Researcher: The target is a short-chain dehydrogenase from Gammaproteobacteria.

Its sequence is: MYRHTIAVGATGMLRAAAVELAARSKQFTSVARTRGSLSRLDDALRNRAQHHPLQLDWSNADDFLARIQQHVFGTEPPDLVVAWIHDDQLTLRLALDLANSGVAFRFFHIIGSATVNPAEIADSLLDEFDPPANLDYHQVILGARQSGWRSRWLTDQEISAGVLGAIDLLDDQFVVGMLDRYR

The starting design is a 71-residue minibinder: RTSYAFFLDVPGRGYLEVILVYDGDDDDEDGVTGIYVRDLDADDPRLEPAPDEDREAFLAAFRDLREAFRR

In silico complex, binder last:
Amino acid sequence: MYRHTIAVGATGMLRAAAVELAARSKQFTSVARTRGSLSRLDDALRNRAQHHPLQLDWSNADDFLARIQQHVFGTEPPDLVVAWIHDDQLTLRLALDLANSGVAFRFFHIIGSATVNPAEIADSLLDEFDPPANLDYHQVILGARQSGWRSRWLTDQEISAGVLGAIDLLDDQFVVGMLDRYR
Amino acid sequence: RTSYAFFLDVPGRGYLEVILVYDGDDDDEDGVTGIYVRDLDADDPRLEPAPDEDREAFLAAFRDLREAFRR
């Protein structure tokens, strides 16, 4: 049971994972751009958790980070964060900003790409990232699935299952599906 | 450490998430220290350790998927 989970970008393809994480949490903050997607998640939660929907747009990085910090100040520091923002540098900034509280937490950075091997993105981020001791940083790397002789995008079910598996097992890196490389 | 989740549609057993936990080289089956499975079609899908008798079948399935994907 988590004290406070923050899930960023989890109202769409990750909604099933968000519902499960909310059930594992005393407080659950969901961060998304649109009120509609937040309302659909809130409906799916069916009062299973104390839900804090937070409508934010991360196109302005400083405002996004400041608004999340204001929310944390008004509630409490999280012990679990899951983020799928599609801006990997901003995601690292979020993790470091949350680490400034000094309270220990786990951060799951979801990384995907249509055009490059996402594992290469993940490894590149690690080369420049030195997390403080209270930040337990994990990467969830979204690959593809083989369908006959062609690959296809992972489904919502597959992505959510992978993210939950990563959280259950706590490995530094967790690959969902197949990558276009051997090593 | 790195883990790999892949998905198998197994007739009679459902749609499975299989997770290989590695300690070491990604391609070395000797580096696999754990295998977990989740039946995604179950009413309450839970991640469970794979039975020892299924280990070779899951490793073979992962190897086959990697070979097919490289084409």

Where does it sit?

Modeller: Near the target's C terminus. The binder's first strand pairs with the target backbone from Asp172 to Gly177, its sheet covers a neighbouring target helix, and its own helix lies over target Met178. All structures and binding changes here are computed, not measured.

Researcher: What does p.Thr2Ile + p.Arg66Met + p.Ala68Arg do?

Modeller: It is predicted to strengthen binding and becomes the running best. Binder position 2, in the first strand, still touches target Gln173, and helix position 66 stays against target Met178. The longer Arg68 reaches target Trp149 as well as Gln146. That may help, but no single mutation can take the credit.

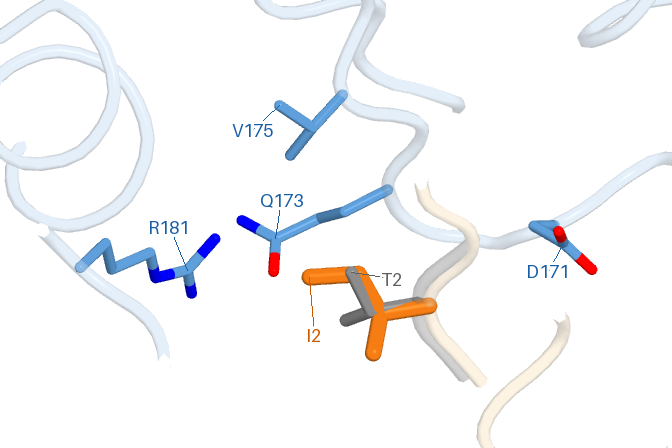
The p.Thr2Ile site, with the old side chain gray, the new one orange, and target residues including Gln173 and Val175 blue. Here and below, any dashes link polar atoms that lie close in one sampled model; the discussion ignores those that don't recur across predictions.

Researcher: And p.Tyr15Arg, in the second strand?

Modeller: This mutant is far less likely to bind, by the model. The tyrosine packs against and hydrogen-bonds to target Arg145 and Glu158, whereas arginine only bonds to target Gln157. Losing the ring probably costs packing, and a positive charge may sit poorly near Arg145.

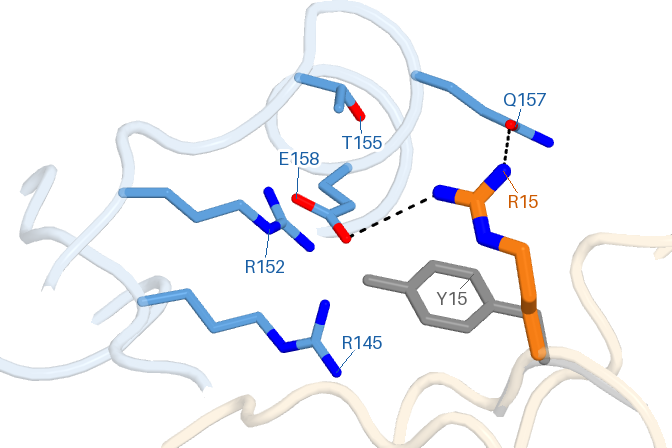
Mutation p.Tyr15Arg near target Arg145, Gln157 and Glu158.

Researcher: What about p.Glu17Met, on the same strand?

Modeller: Binding is predicted to strengthen, so this is the new running best. Methionine keeps the contact with target Ala161 but gives up a hydrogen bond to the target's Gly162 backbone. Binder Arg38 loses its salt bridge to target Asp168, while binder Pro45 meets target Glu20. A nonpolar side chain plausibly suits this alanine-glycine surface better than a charge does.

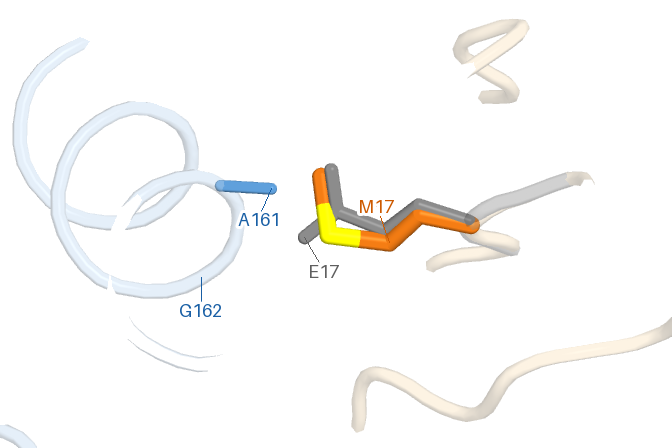
Mutation p.Glu17Met beside target Ala161 and Gly162.

Researcher: How does p.Phe62Tyr fare, in the helix?

Modeller: Predicted binding is about the same, and the running best stands. Either ring rests on target Met178, and the added hydroxyl finds no target partner.

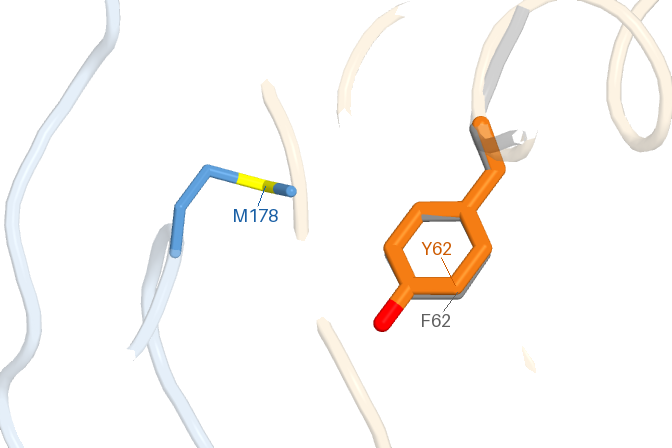
Mutation p.Phe62Tyr beside target Met178.

Researcher: What happens with p.Phe7Gln + p.Tyr15Arg?

Modeller: The pair is predicted to weaken binding greatly. In the running best, first-strand Phe7 lies against target Leu154, Glu158 and Val176, with binder Tyr15 also on Glu158. The mutant cannot be placed reliably, so its contacts are unknown. Since p.Tyr15Arg was already damaging alone, the glutamine's share is unclear.

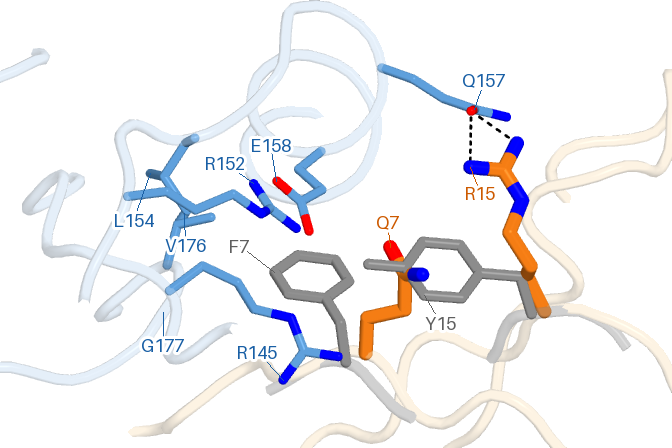
Mutations p.Phe7Gln + p.Tyr15Arg with target Arg145, Leu154, Glu158 and Val176.

Researcher: And p.Ile19Leu, in the second strand?

Modeller: By the model, it is much less likely to bind. Leucine still touches target Leu169 and Phe174 and adds Gly165, but binder Arg1 loses a backbone hydrogen bond to target Gln173, and binder Ile2 and Leu40 each lose a contact. Leucine branches farther from the backbone, which may nudge the sheet out of place.

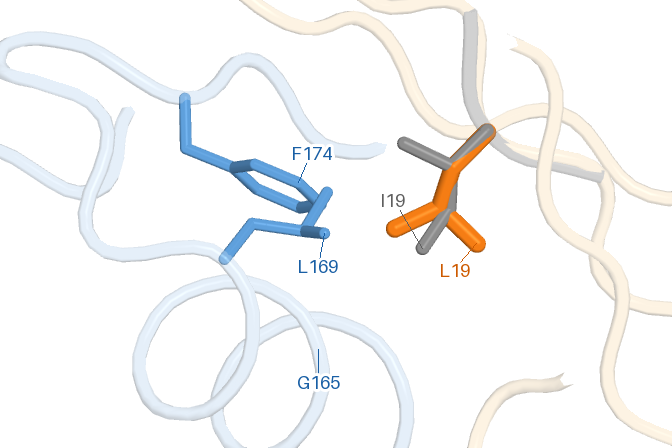
Mutation p.Ile19Leu among target Gly165, Leu169 and Phe174.

Researcher: What of p.Arg1His + p.Tyr15Asn + p.Met17Ser?

Modeller: Predicted binding weakens sharply. The binder's N-terminal Arg1 makes a salt bridge to target Asp171 and backbone bonds to Asp172 and Gln173, residues that histidine merely grazes. Binder Asn15 hardly reaches the target, and Ser17 has no lasting hold. All three sites lose contacts, so the blame cannot be divided.

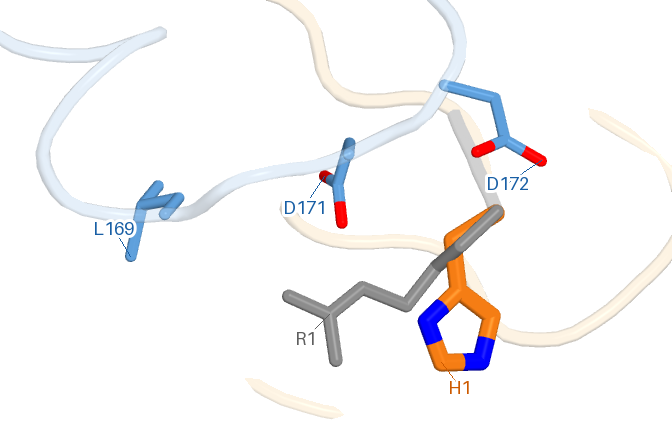
Mutation p.Arg1His near target Leu169, Asp171 and Asp172.

Researcher: How about p.Phe7Leu + p.Met66Phe + p.Arg68His?

Modeller: This mutant is far less likely to bind, by the model. Binder Leu7 touches target Arg145 and Glu158 but misses Leu154 and Val176, which the ring reached. In the binder's helix, positions 62 and 66 come off target Met178, and position 68 loses an already faint contact. Lost packing in either region could be responsible.

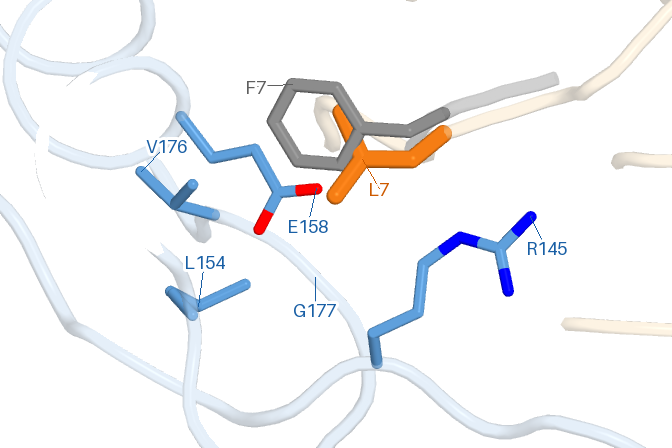
Mutation p.Phe7Leu with target Arg145, Leu154, Glu158 and Val176.

Researcher: And p.Phe62Trp?

Modeller: The prediction is essentially unchanged, so Phe62 stays. Tryptophan also lies on target Met178, though binder Phe69 loses touch with target Ser151 and Leu179. Position 62 seems to accept different aromatic rings without rewarding extra size.

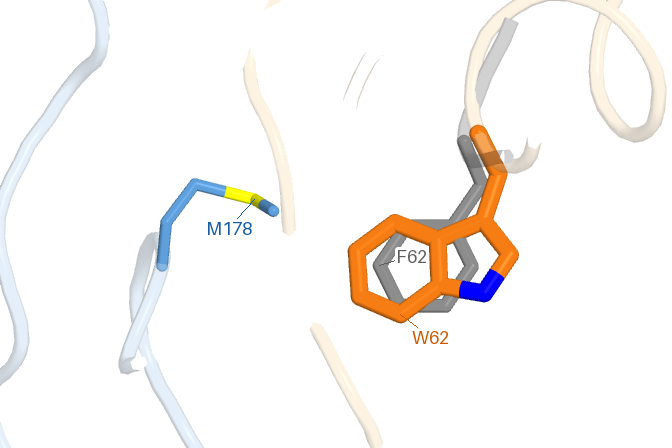
Mutation p.Phe62Trp beside target Met178.

Researcher: What does p.Ser3Ala + p.Phe7Asn + p.Tyr15Thr do?

Modeller: It is predicted to weaken binding severely. Binder Ala3 keeps the strand pairing but lacks serine's hydrogen bond to target Asp171. Binder Asn7 bonds to target Glu158 while losing Leu154 and Val176, and binder Thr15 makes no stable contact. The new bond apparently cannot make up for the combined losses.

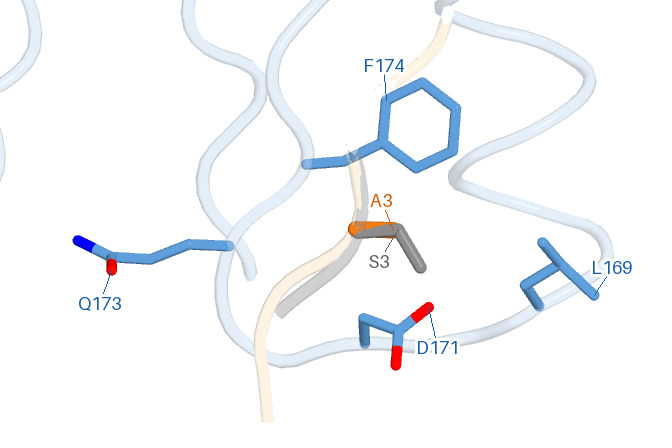
Mutation p.Ser3Ala near target Asp171, Gln173 and Phe174.

Researcher: What about p.Met17Gln?

Modeller: The model makes it much less likely to bind. Glutamine keeps methionine's contact with target Ala161 and adds a hydrogen bond to its backbone, and binder Arg38 regains its salt bridge to target Asp168. Binder Pro45 leaves target Glu20, but the contacts hardly explain so large a drop. As with glutamate, burying a polar group here may cost more than its bond repays.

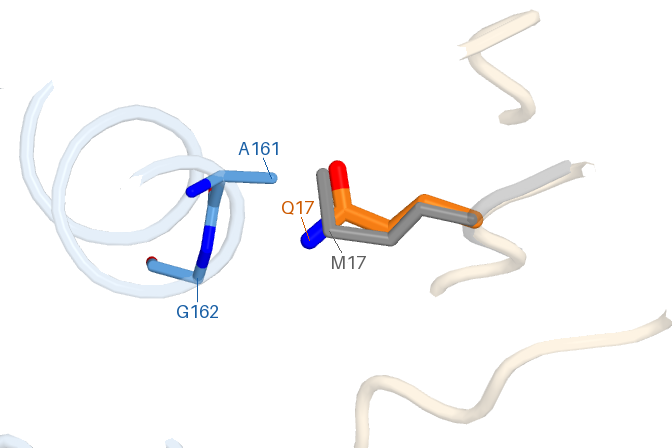
Mutation p.Met17Gln beside target Ala161 and Gly162.

Researcher: And p.Ser3Thr?

Modeller: A large weakening of binding is predicted. Threonine preserves serine's strand pairing and its bond to target Asp171, yet binder Arg1 loses a backbone bond to target Asp172, and binder Phe69 leaves target Leu179. The extra methyl may crowd the paired strands, although the contacts give no clear cause.

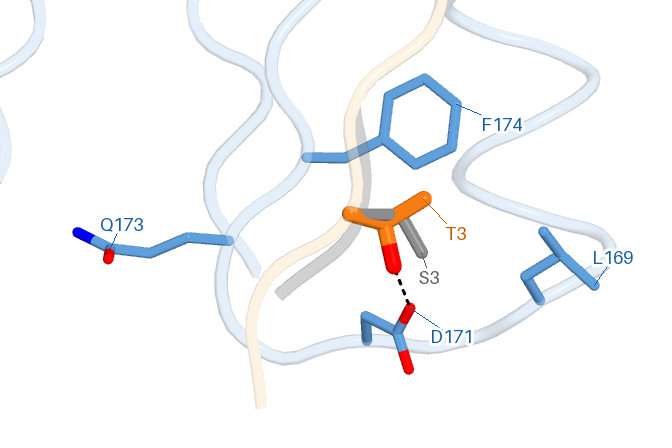
Mutation p.Ser3Thr near target Asp171, Gln173 and Phe174.

Researcher: How does p.Tyr15Phe + p.Met66Leu fare?

Modeller: It is about as likely to bind, by the model, and is not carried forward. Binder Phe15 packs against target Glu158 without tyrosine's hydrogen bonds, and binder Leu66 takes over the contact with target Met178. Unless the mutations offset each other, the ring at 15 matters more than its hydroxyl.

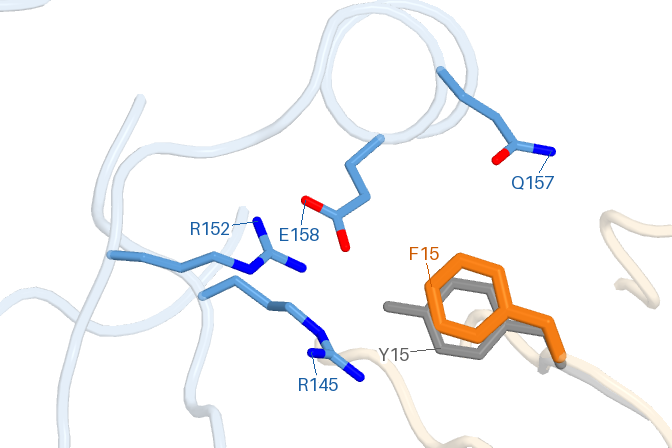
Mutation p.Tyr15Phe near target Arg145 and Glu158.

Researcher: What happens with p.Tyr4Gln + p.Asp27Met?

Modeller: This mutant is more likely to bind, by the model, and becomes the running best. First-strand Gln4 touches target Val175 as tyrosine did and adds a hydrogen bond to the target's Gly177 backbone. In a binder loop, Met27 also reaches Val175, where aspartate had no stable contact. The bond, the nonpolar cover or both could account for the gain.

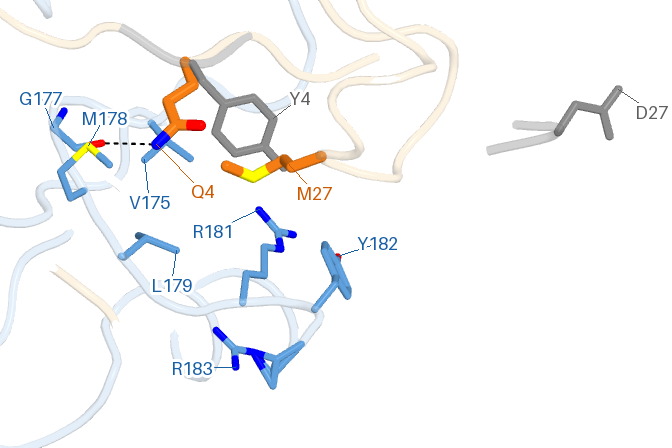
Mutations p.Tyr4Gln + p.Asp27Met with target Val175, Gly177 and Met178.

Researcher: And p.Leu40Asp + p.Leu65Ile?

Modeller: Together they are predicted to weaken binding greatly. Binder Leu40, in a loop, lies against target Gln157 and Ala161 and bonds to Gln157 through its backbone, while aspartate only brushes them. In the binder's helix, Ile65 keeps target Met178 but loses Gln146. A charge near Ala161 may be unwelcome, though neither mutation is tested alone.

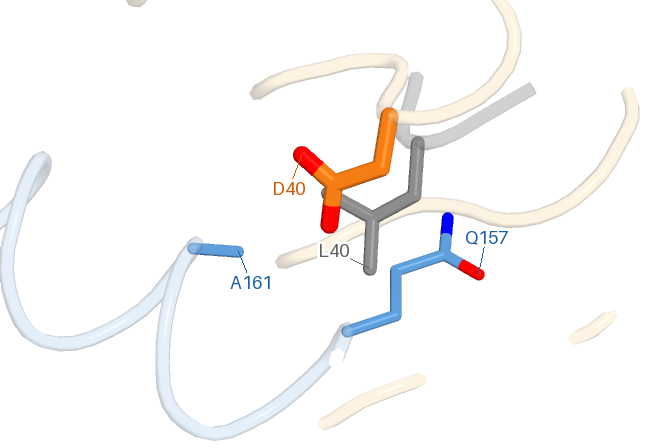
Mutation p.Leu40Asp beside target Gln157 and Ala161.

Researcher: What about p.Tyr15His?

Modeller: Predicted binding holds about level, and Tyr15 stays. Histidine keeps the packing and hydrogen bond with target Glu158. It loses the bond to target Arg145, which instead forms a salt bridge with binder Asp9. Again, a flat ring against Glu158 appears sufficient.

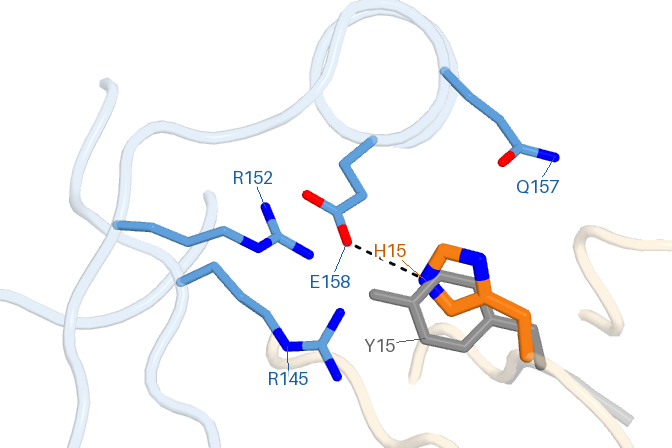
Mutation p.Tyr15His near target Arg145 and Glu158.

Researcher: And p.Ser3Gln + p.Phe69Met + p.Arg70Glu?

Modeller: It is less likely to bind, by the model. Binder Gln3 retains serine's hydrogen bonds and adds packing on target Leu169 and Asp171. In the binder's helix, Met69 loses the ring's contact with target Leu179, and Glu70 loses arginine's marginal touch on target Asp180. Crowding, reduced packing or charge repulsion could each contribute.

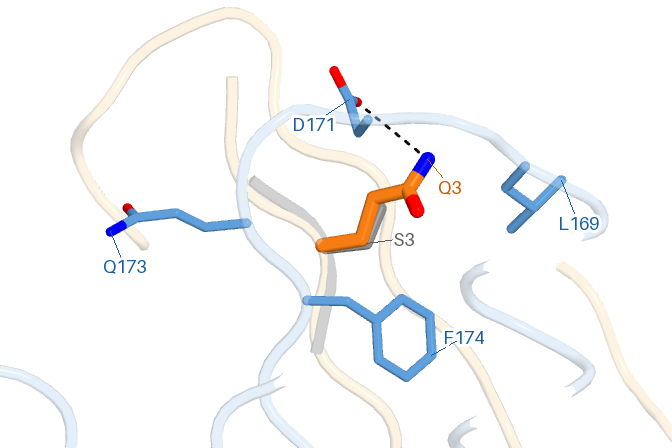
Mutation p.Ser3Gln near target Leu169, Asp171 and Phe174.

Researcher: Which design comes out best overall?

Modeller: The one carrying p.Thr2Ile + p.Tyr4Gln + p.Glu17Met + p.Asp27Met + p.Arg66Met + p.Ala68Arg. By the model, it is far more likely to bind than the start, and its interface is predicted with confidence.

Its sequence is: RISQAFFLDVPGRGYLMVILVYDGDDMDEDGVTGIYVRDLDADDPRLEPAPDEDREAFLAAFRDLMERFRR

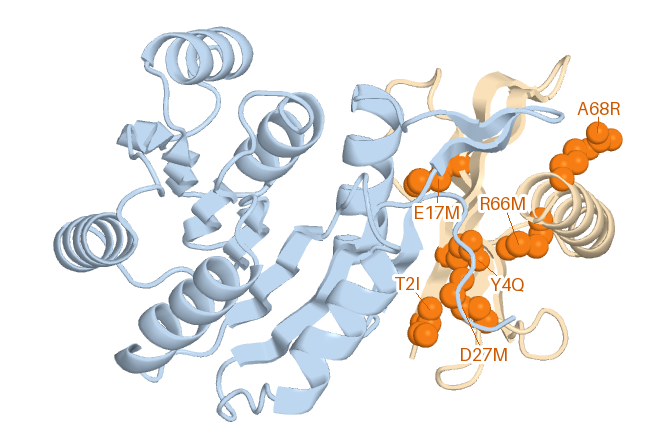
The final complex, with the target pale blue, the binder pale orange, and side chains that differ from the start as orange spheres.

Researcher: What does this target want from a binder?

Modeller: The predictions favor a strand paired with target residues 172 to 177, with binder Arg1 and a small Ser3 engaging target Asp171. Binder Gln4 and Met27, as a pair, suit the surface around target Val175.

Across the binder's sheet, they favor a ring at 15 against target Glu158, whether tyrosine, phenylalanine or histidine, nonpolar Met17 on target Ala161, and Ile19 on target Leu169 and Phe174. Binder Phe7 and Leu40 look worth keeping, although, like Arg1, they change only alongside other mutations. The binder's helix does well with hydrophobic residues at 62, 65, 66 and 69 around target Met178, with a choice of aromatic ring at 62, and with Arg68 reaching target Trp149.

The predictions argue against removing the ring at binder position 15, putting polar side chains at 17, or assuming that p.Ser3Thr and p.Ile19Leu are safe because they look conservative.